User: The target is an antibiotic biosynthesis monooxygenase from Deinococcus.

Target sequence: MILSHGTLTFPAAPLDTARSMMRDLAAQTRTEPGCLLYQVSENLETPGGFIISEQWESMDAMQVHLNQPEVGELVEKVKGMGVNDLSITAWSAGEATKIM

Starting binder: MGELKKLVREFIREIREAAREIREKAKKAEGEEAKEIIKKLERYRKSIEKNVSYVSRRVDSLNEEDERSARKILRYLKSRLRGILRALEAQ

Predicted complex (target, then binder):
């Protein structure tokens, strides 16, 4: 199991395009092999900030996703919108324990 | 394991055949819109090749569960290649 945390900030308003793009990315990514979870949220404490929460069956599945041309195209587009802080970190997770 | 290696080799051959088809279509393309679409299809084919090469390098170190995951990934990549070839025919 792979867990991933990503952050990026769109510096300019309005955020309608950013929301649409991130929503579409999440919907498409959920159809890919090995994607268990793909959620995009807005950061309450950072205007224009987005948080990406992901779960993948394997690092291989995540790497295949990252190599998809649509992902590279999105990364270039968000840079063109002024994003310069895109950061994604992944961890190999052990057995999950439900707390609540 | 030997079956997964065989699948990868066969798919690499399919990807190379698609490259030849894209090159032949690019030679006959008329108009900038068609040329741009065909260039995009070649970028997408190259991405599939990159991913299959990645899987190929991993094949000898996969456990049973990872082999099942790799087979799902290969089926997905084959579906994408078929989509590329259909889009190419429309040009």

Reply: All structures and binding outcomes here are predictions, with no experiment behind them.

User: The first step is p.Lys40Arg + p.Tyr54Trp, in the binder's second helix. What happens?

Reply: Lys40 has no steady contact, while Tyr54 hydrogen-bonds to target Asp60 and rests against Asp60 and Gln63. The variant scores far below the starting design, which remains the running best. No reliable bound arrangement emerges. Tryptophan is bulkier and lacks tyrosine's hydroxyl, so it may fit poorly, though the swaps cannot be judged separately.

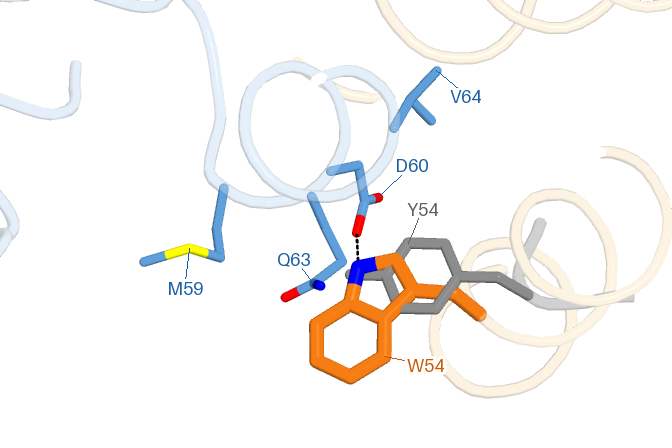
Binder swap p.Tyr54Trp beside target Met59, Asp60, Gln63 and Val64, with the old side chain gray, the new one orange and the target blue. Throughout, dashed lines are the polar contacts of just the one model drawn; some don't hold up in repeat predictions, and the text doesn't count them.

User: What about p.Arg43Met + p.Arg58His, in the same helix?

Reply: Arg43 only grazes target Glu73, whereas Arg58 forms a salt bridge with target Asp60. Predicted affinity falls sharply, and the pair is dropped. The model cannot place this binder confidently. Removing positive charges that face acidic residues is a plausible cause.

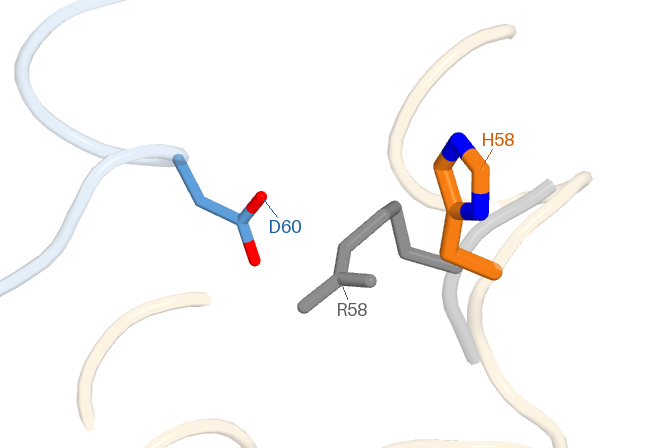
Binder swap p.Arg58His near target Asp60, with the variant laid onto the earlier design's pose.

User: How does p.Ser47Thr + p.Arg80Gln fare?

Reply: Ser47 hydrogen-bonds to the backbone of target Asn67 and touches Pro69. Arg80, in the third helix, hydrogen-bonds to target Gln68 and pairs with Glu70. The variant is inferior by the score and is not kept. Thr47 lies against Asn67 and Pro69 without the hydrogen bond, Gln80 hardly reaches Gln68, and other hydrogen bonds reshuffle. The lost salt bridge probably contributes.

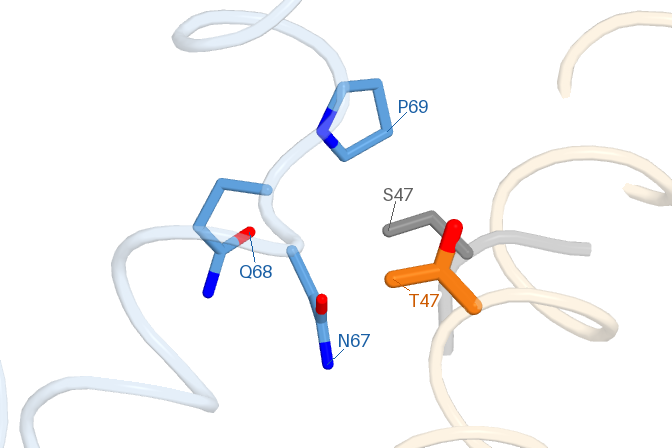
Binder swap p.Ser47Thr with target Asn67, Gln68 and Pro69.

User: And p.Tyr44His + p.Tyr76Trp?

Reply: Tyr44 covers target Pro69 and Glu70 and hydrogen-bonds to Glu73; Tyr76, in the third helix, leans on target Pro33. Predicted affinity is about unchanged, so the starting design stays. His44 retains only Pro69, while the larger Trp76 spreads across Glu32, Pro33 and Gln68. A loss and a gain may be cancelling.

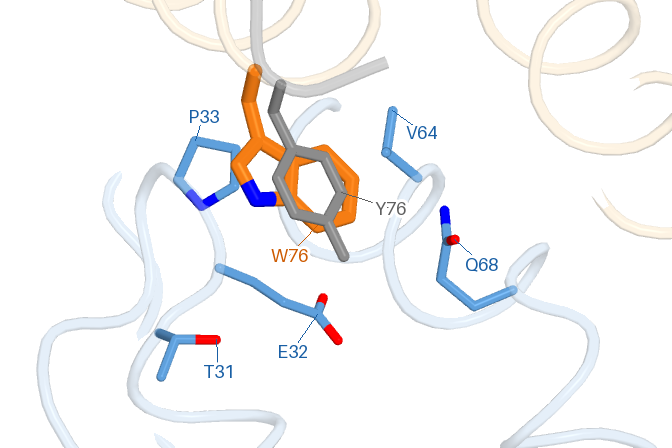
Binder swap p.Tyr76Trp with target Thr31, Glu32, Pro33, Val64 and Gln68.

User: What does p.Tyr54Phe + p.Tyr76Ser do?

Reply: It replaces the tyrosines that meet target Asp60 and Gln63 at one spot and Pro33 at another. This is predicted to diminish binding greatly, and neither swap is kept. No dependable complex is modelled. Phenylalanine cannot make the side-chain hydrogen bond, and serine is probably too small to cover Pro33.

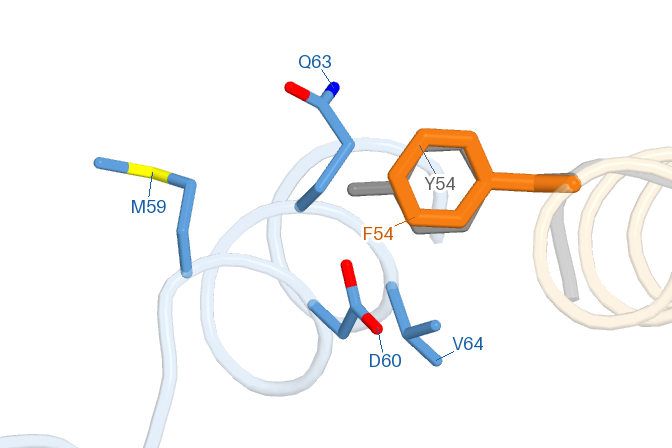
Binder swap p.Tyr54Phe with target Met59, Asp60, Gln63 and Val64.

User: Next is p.Arg43Glu + p.Tyr54Gln.

Reply: Arg43 brushes target Glu73, and Tyr54 sits on Asp60 and Gln63. The variant scores below the running best and is set aside. Glu43 brings a negative charge close to Glu73, and Gln54 hydrogen-bonds to target Asn67 instead of Asp60. Binder Lys40 gains a salt bridge to Glu73, apparently not enough to offset the repulsion and the missing ring.

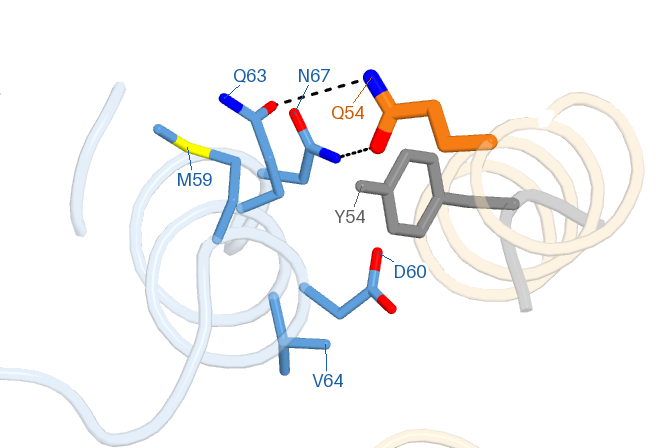
Binder swap p.Tyr54Gln with target Met59, Asp60, Gln63, Val64 and Asn67.

User: What comes of p.Arg57Ser + p.Tyr76Trp?

Reply: Arg57, in the second helix, has no lasting target contact, and Tyr76 touches target Pro33. Predicted affinity rises, making this the running best. Ser57 stays out of contact, while Trp76 again spans Glu32, Pro33 and Gln68. Its broader ring is the likelier explanation and would fit a cancellation in the His44 variant, but Ser57 may contribute indirectly.

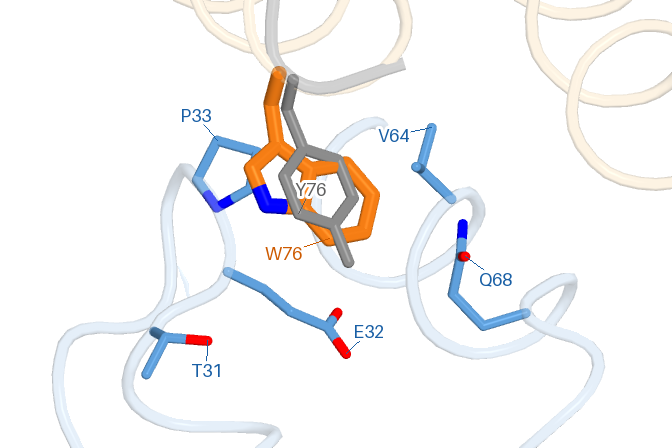
Binder swap p.Tyr76Trp with target Thr31, Glu32, Pro33, Val64 and Gln68.

User: From there, what about p.Tyr44Arg + p.Tyr54Phe?

Reply: Tyr44 lies over target Pro69 and Glu70, and Tyr54 hydrogen-bonds to Asp60. Predicted affinity is lower, so both tyrosines stay. Arg44 forms a salt bridge with Glu70 but leaves Pro69. Phe54 still rests on Asp60 and Gln63, without the hydrogen bond. The new charge pair seems unable to make up for those losses.

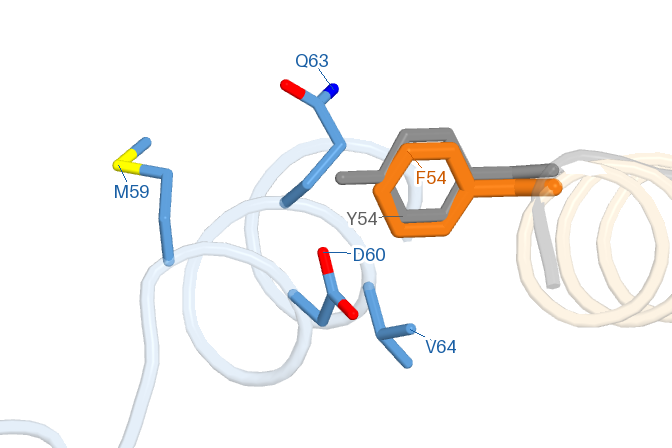
Binder swap p.Tyr54Phe with target Met59, Asp60, Gln63 and Val64.

User: How about p.Val55Leu + p.Lys72Arg?

Reply: Val55, in the second helix, makes no steady contact; Lys72, in the third, forms a salt bridge with target Glu57. The pair is superior by the score and is carried forward. Leu55 has no steady contact either, and Arg72 keeps the bridge. Arginine may engage the carboxylate better, or leucine may stabilize the helix, but the contacts do not settle it.

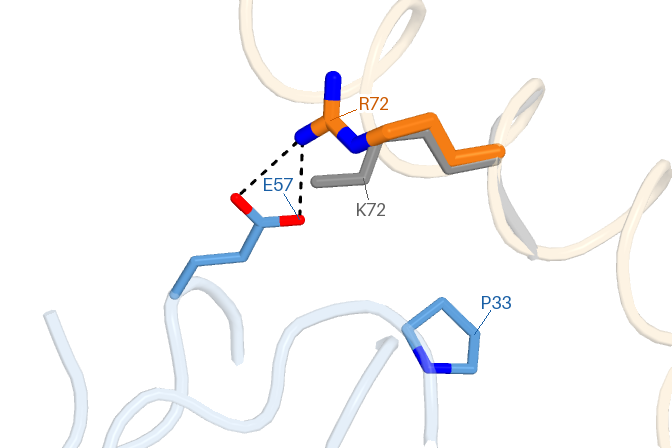
Binder swap p.Lys72Arg with target Pro33 and Glu57.

User: What follows from p.Ser47Ala + p.Arg71Glu?

Reply: Ser47 touches target Pro69 and hydrogen-bonds to the Asn67 backbone, while Arg71, in the third helix, has no stable contact. Together the swaps are predicted to boost binding, giving a new running best. Ala47 keeps only Pro69, and Glu71 stays clear of the target. Binder Tyr44 regains its hydrogen bond to Glu73, and Leu55 now meets target Val64. Binder Asp66 no longer sits close to the like-charged target Asp60, though binder Ser69 loses a hydrogen bond to target Ser58. A small shift in seating may explain the gain.

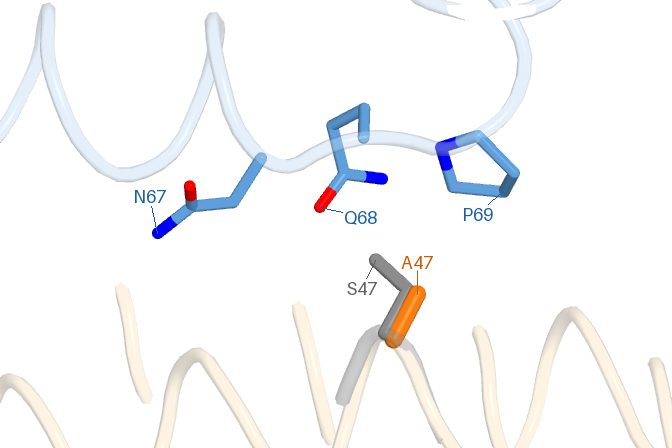
Binder swap p.Ser47Ala with target Asn67, Gln68 and Pro69.

User: And p.Glu21Lys + p.Asp60Glu?

Reply: Binder Glu21 is in the first helix and the binder's own Asp60 is in the second, neither in steady contact. The variant scores level with the running best and is not adopted. The replacements also miss the target, which probably explains the indifference.

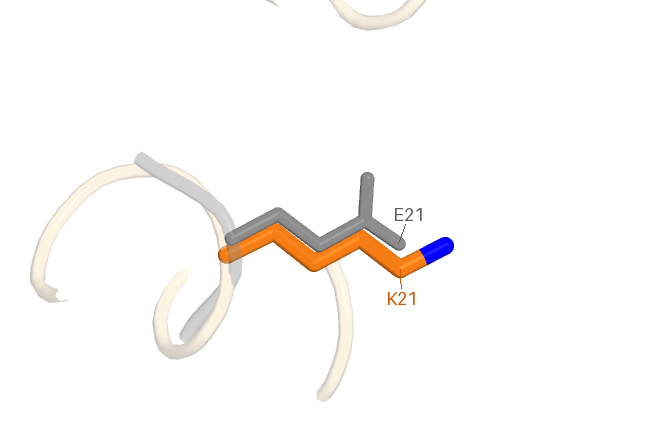
Binder swap p.Glu21Lys, with no target residue close enough to draw.

User: What about p.Ile12Leu + p.Glu17Ala?

Reply: Both residues sit in the first helix, off the interface. Predicted affinity holds roughly steady, and the running best stands. Leu12 and Ala17 make no lasting contact, suggesting these positions matter little for recognition.

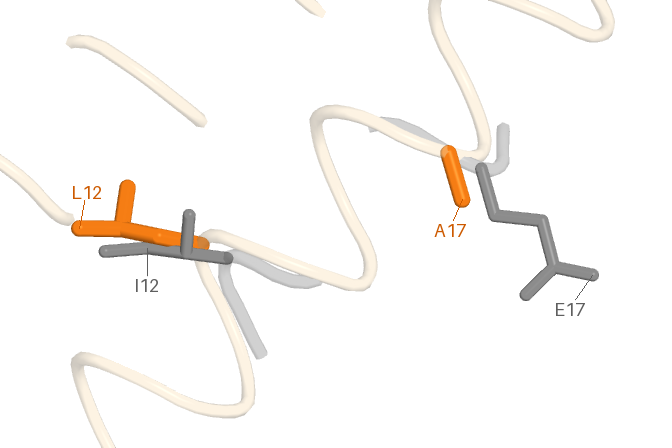
Binder swaps p.Ile12Leu + p.Glu17Ala, with no target residue close enough to draw.

User: How does p.Arg72Asn + p.Arg80His turn out?

Reply: These arginines form salt bridges with target Glu57 and Glu70, respectively. Predicted affinity is far lower, so both are retained. Asn72 scarcely touches Pro33, His80 has no steady contact, and binder Tyr44 and Leu55 also lose contacts. Shorter, largely neutral side chains presumably cannot hold those glutamates.

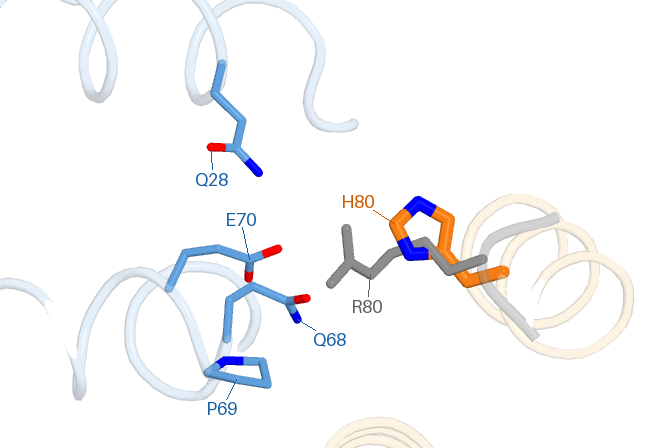
Binder swap p.Arg80His with target Gln28, Gln68, Pro69 and Glu70.

User: Next comes p.Ala47Lys + p.Tyr54Arg.

Reply: Ala47 sits against target Pro69, and Tyr54 engages Asp60 and Gln63. The variant is far inferior by the score and is discarded. Lys47 still touches Pro69, but Arg54 keeps only Gln63, forming no salt bridge with Asp60. Binder Asn51 loses its hydrogen bond to the Val64 backbone. Long, flexible side chains may disturb the fit here, even where their charge looks suitable.

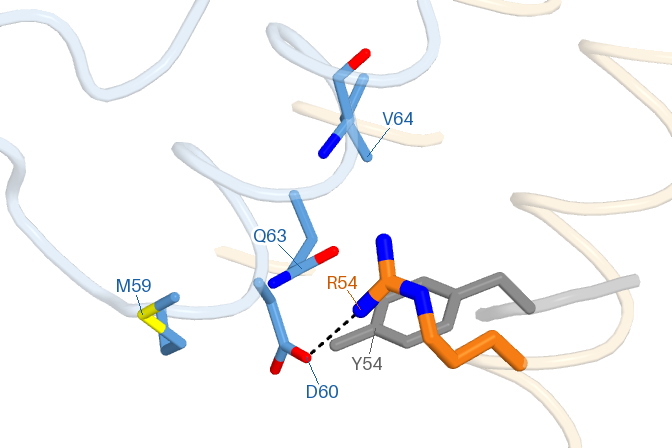
Binder swap p.Tyr54Arg with target Met59, Asp60, Gln63 and Val64.

User: What does p.Arg43Leu + p.Arg72Tyr do?

Reply: In the running best, Arg43 forms a salt bridge with target Glu73, as Arg72 does with Glu57. The change is predicted to diminish binding severely and is not carried forward. Leu43 settles on Pro69 and Tyr72 on Pro33. Touching these prolines seems a poor substitute for the charge pairs.

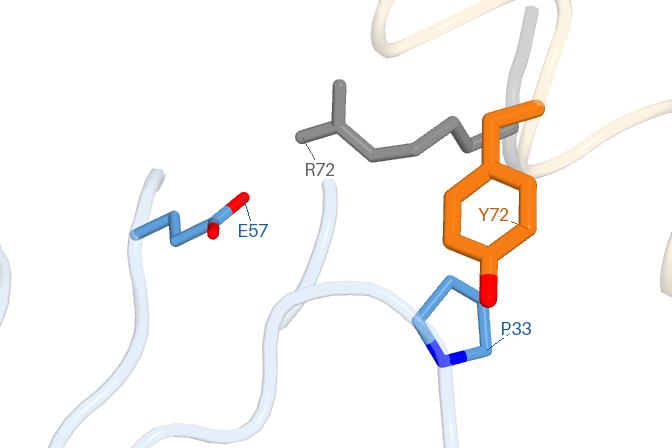
Binder swap p.Arg72Tyr with target Pro33 and Glu57.

User: And p.Asn51Asp + p.Trp76Lys?

Reply: Asn51, in the second helix, hydrogen-bonds to target Asn67, Gln68 and the Val64 backbone. Trp76 covers Glu32, Pro33 and Gln68. Predicted affinity falls steeply, leaving the running best in place. No trustworthy binding position is found. Aspartate's side chain cannot donate hydrogen bonds and adds negative charge against an acidic surface, while lysine lacks the broad ring; either could be responsible.

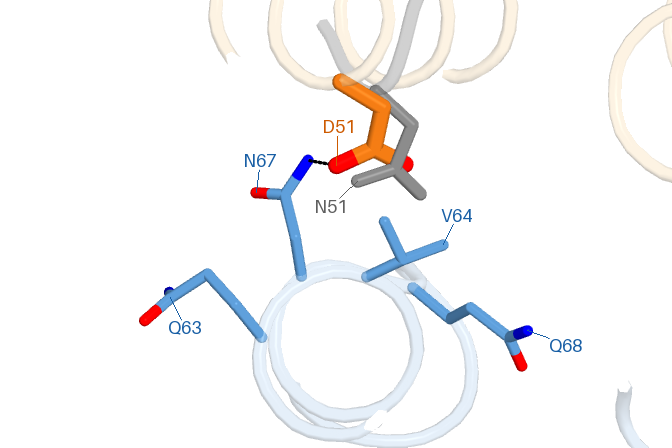
Binder swap p.Asn51Asp with target Gln63, Val64, Asn67 and Gln68.

User: Which design is best overall, and what does this target want?

Reply: The best carries p.Ser47Ala + p.Val55Leu + p.Arg57Ser + p.Arg71Glu + p.Lys72Arg + p.Tyr76Trp. It scores far above the start, with a confidently modelled interface.

Final binder: MGELKKLVREFIREIREAAREIREKAKKAEGEEAKEIIKKLERYRKAIEKNVSYLSSRVDSLNEEDERSAERILRWLKSRLRGILRALEAQ

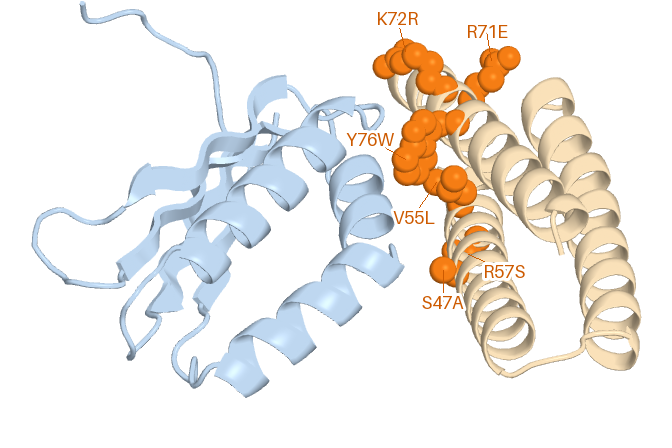
The whole final complex, with the target pale blue, the binder pale orange and side chains that differ from the start as orange spheres.

Because the swaps came in pairs, individual preferences are inferences. The predictions favor a second and third helix that meet the target's acidic residues with long, positive side chains: binder Arg43 for Glu73, Arg58 for Asp60, Arg72 for Glu57 and Arg80 for Glu70.

They also favor aromatic rings, with binder Tyr44 over Pro69 and hydrogen-bonded to Glu73, Tyr54 against Gln63 and hydrogen-bonded to Asp60, and Trp76 across Glu32, Pro33 and Gln68. Between these, binder Asn51 supplies a neutral amide for hydrogen bonding, a small Ala47 fits against Pro69, Lys50 rests on Asn67, and the hydrophobic Leu55 and Ile73 meet Val64.

The predictions argue against negative charge at binder positions 43 and 51, neutral replacements for the bridging arginines, and giving up the ring at 76. Every variant that replaced Tyr54 scores lower, so both its ring and its hydroxyl appear worth keeping.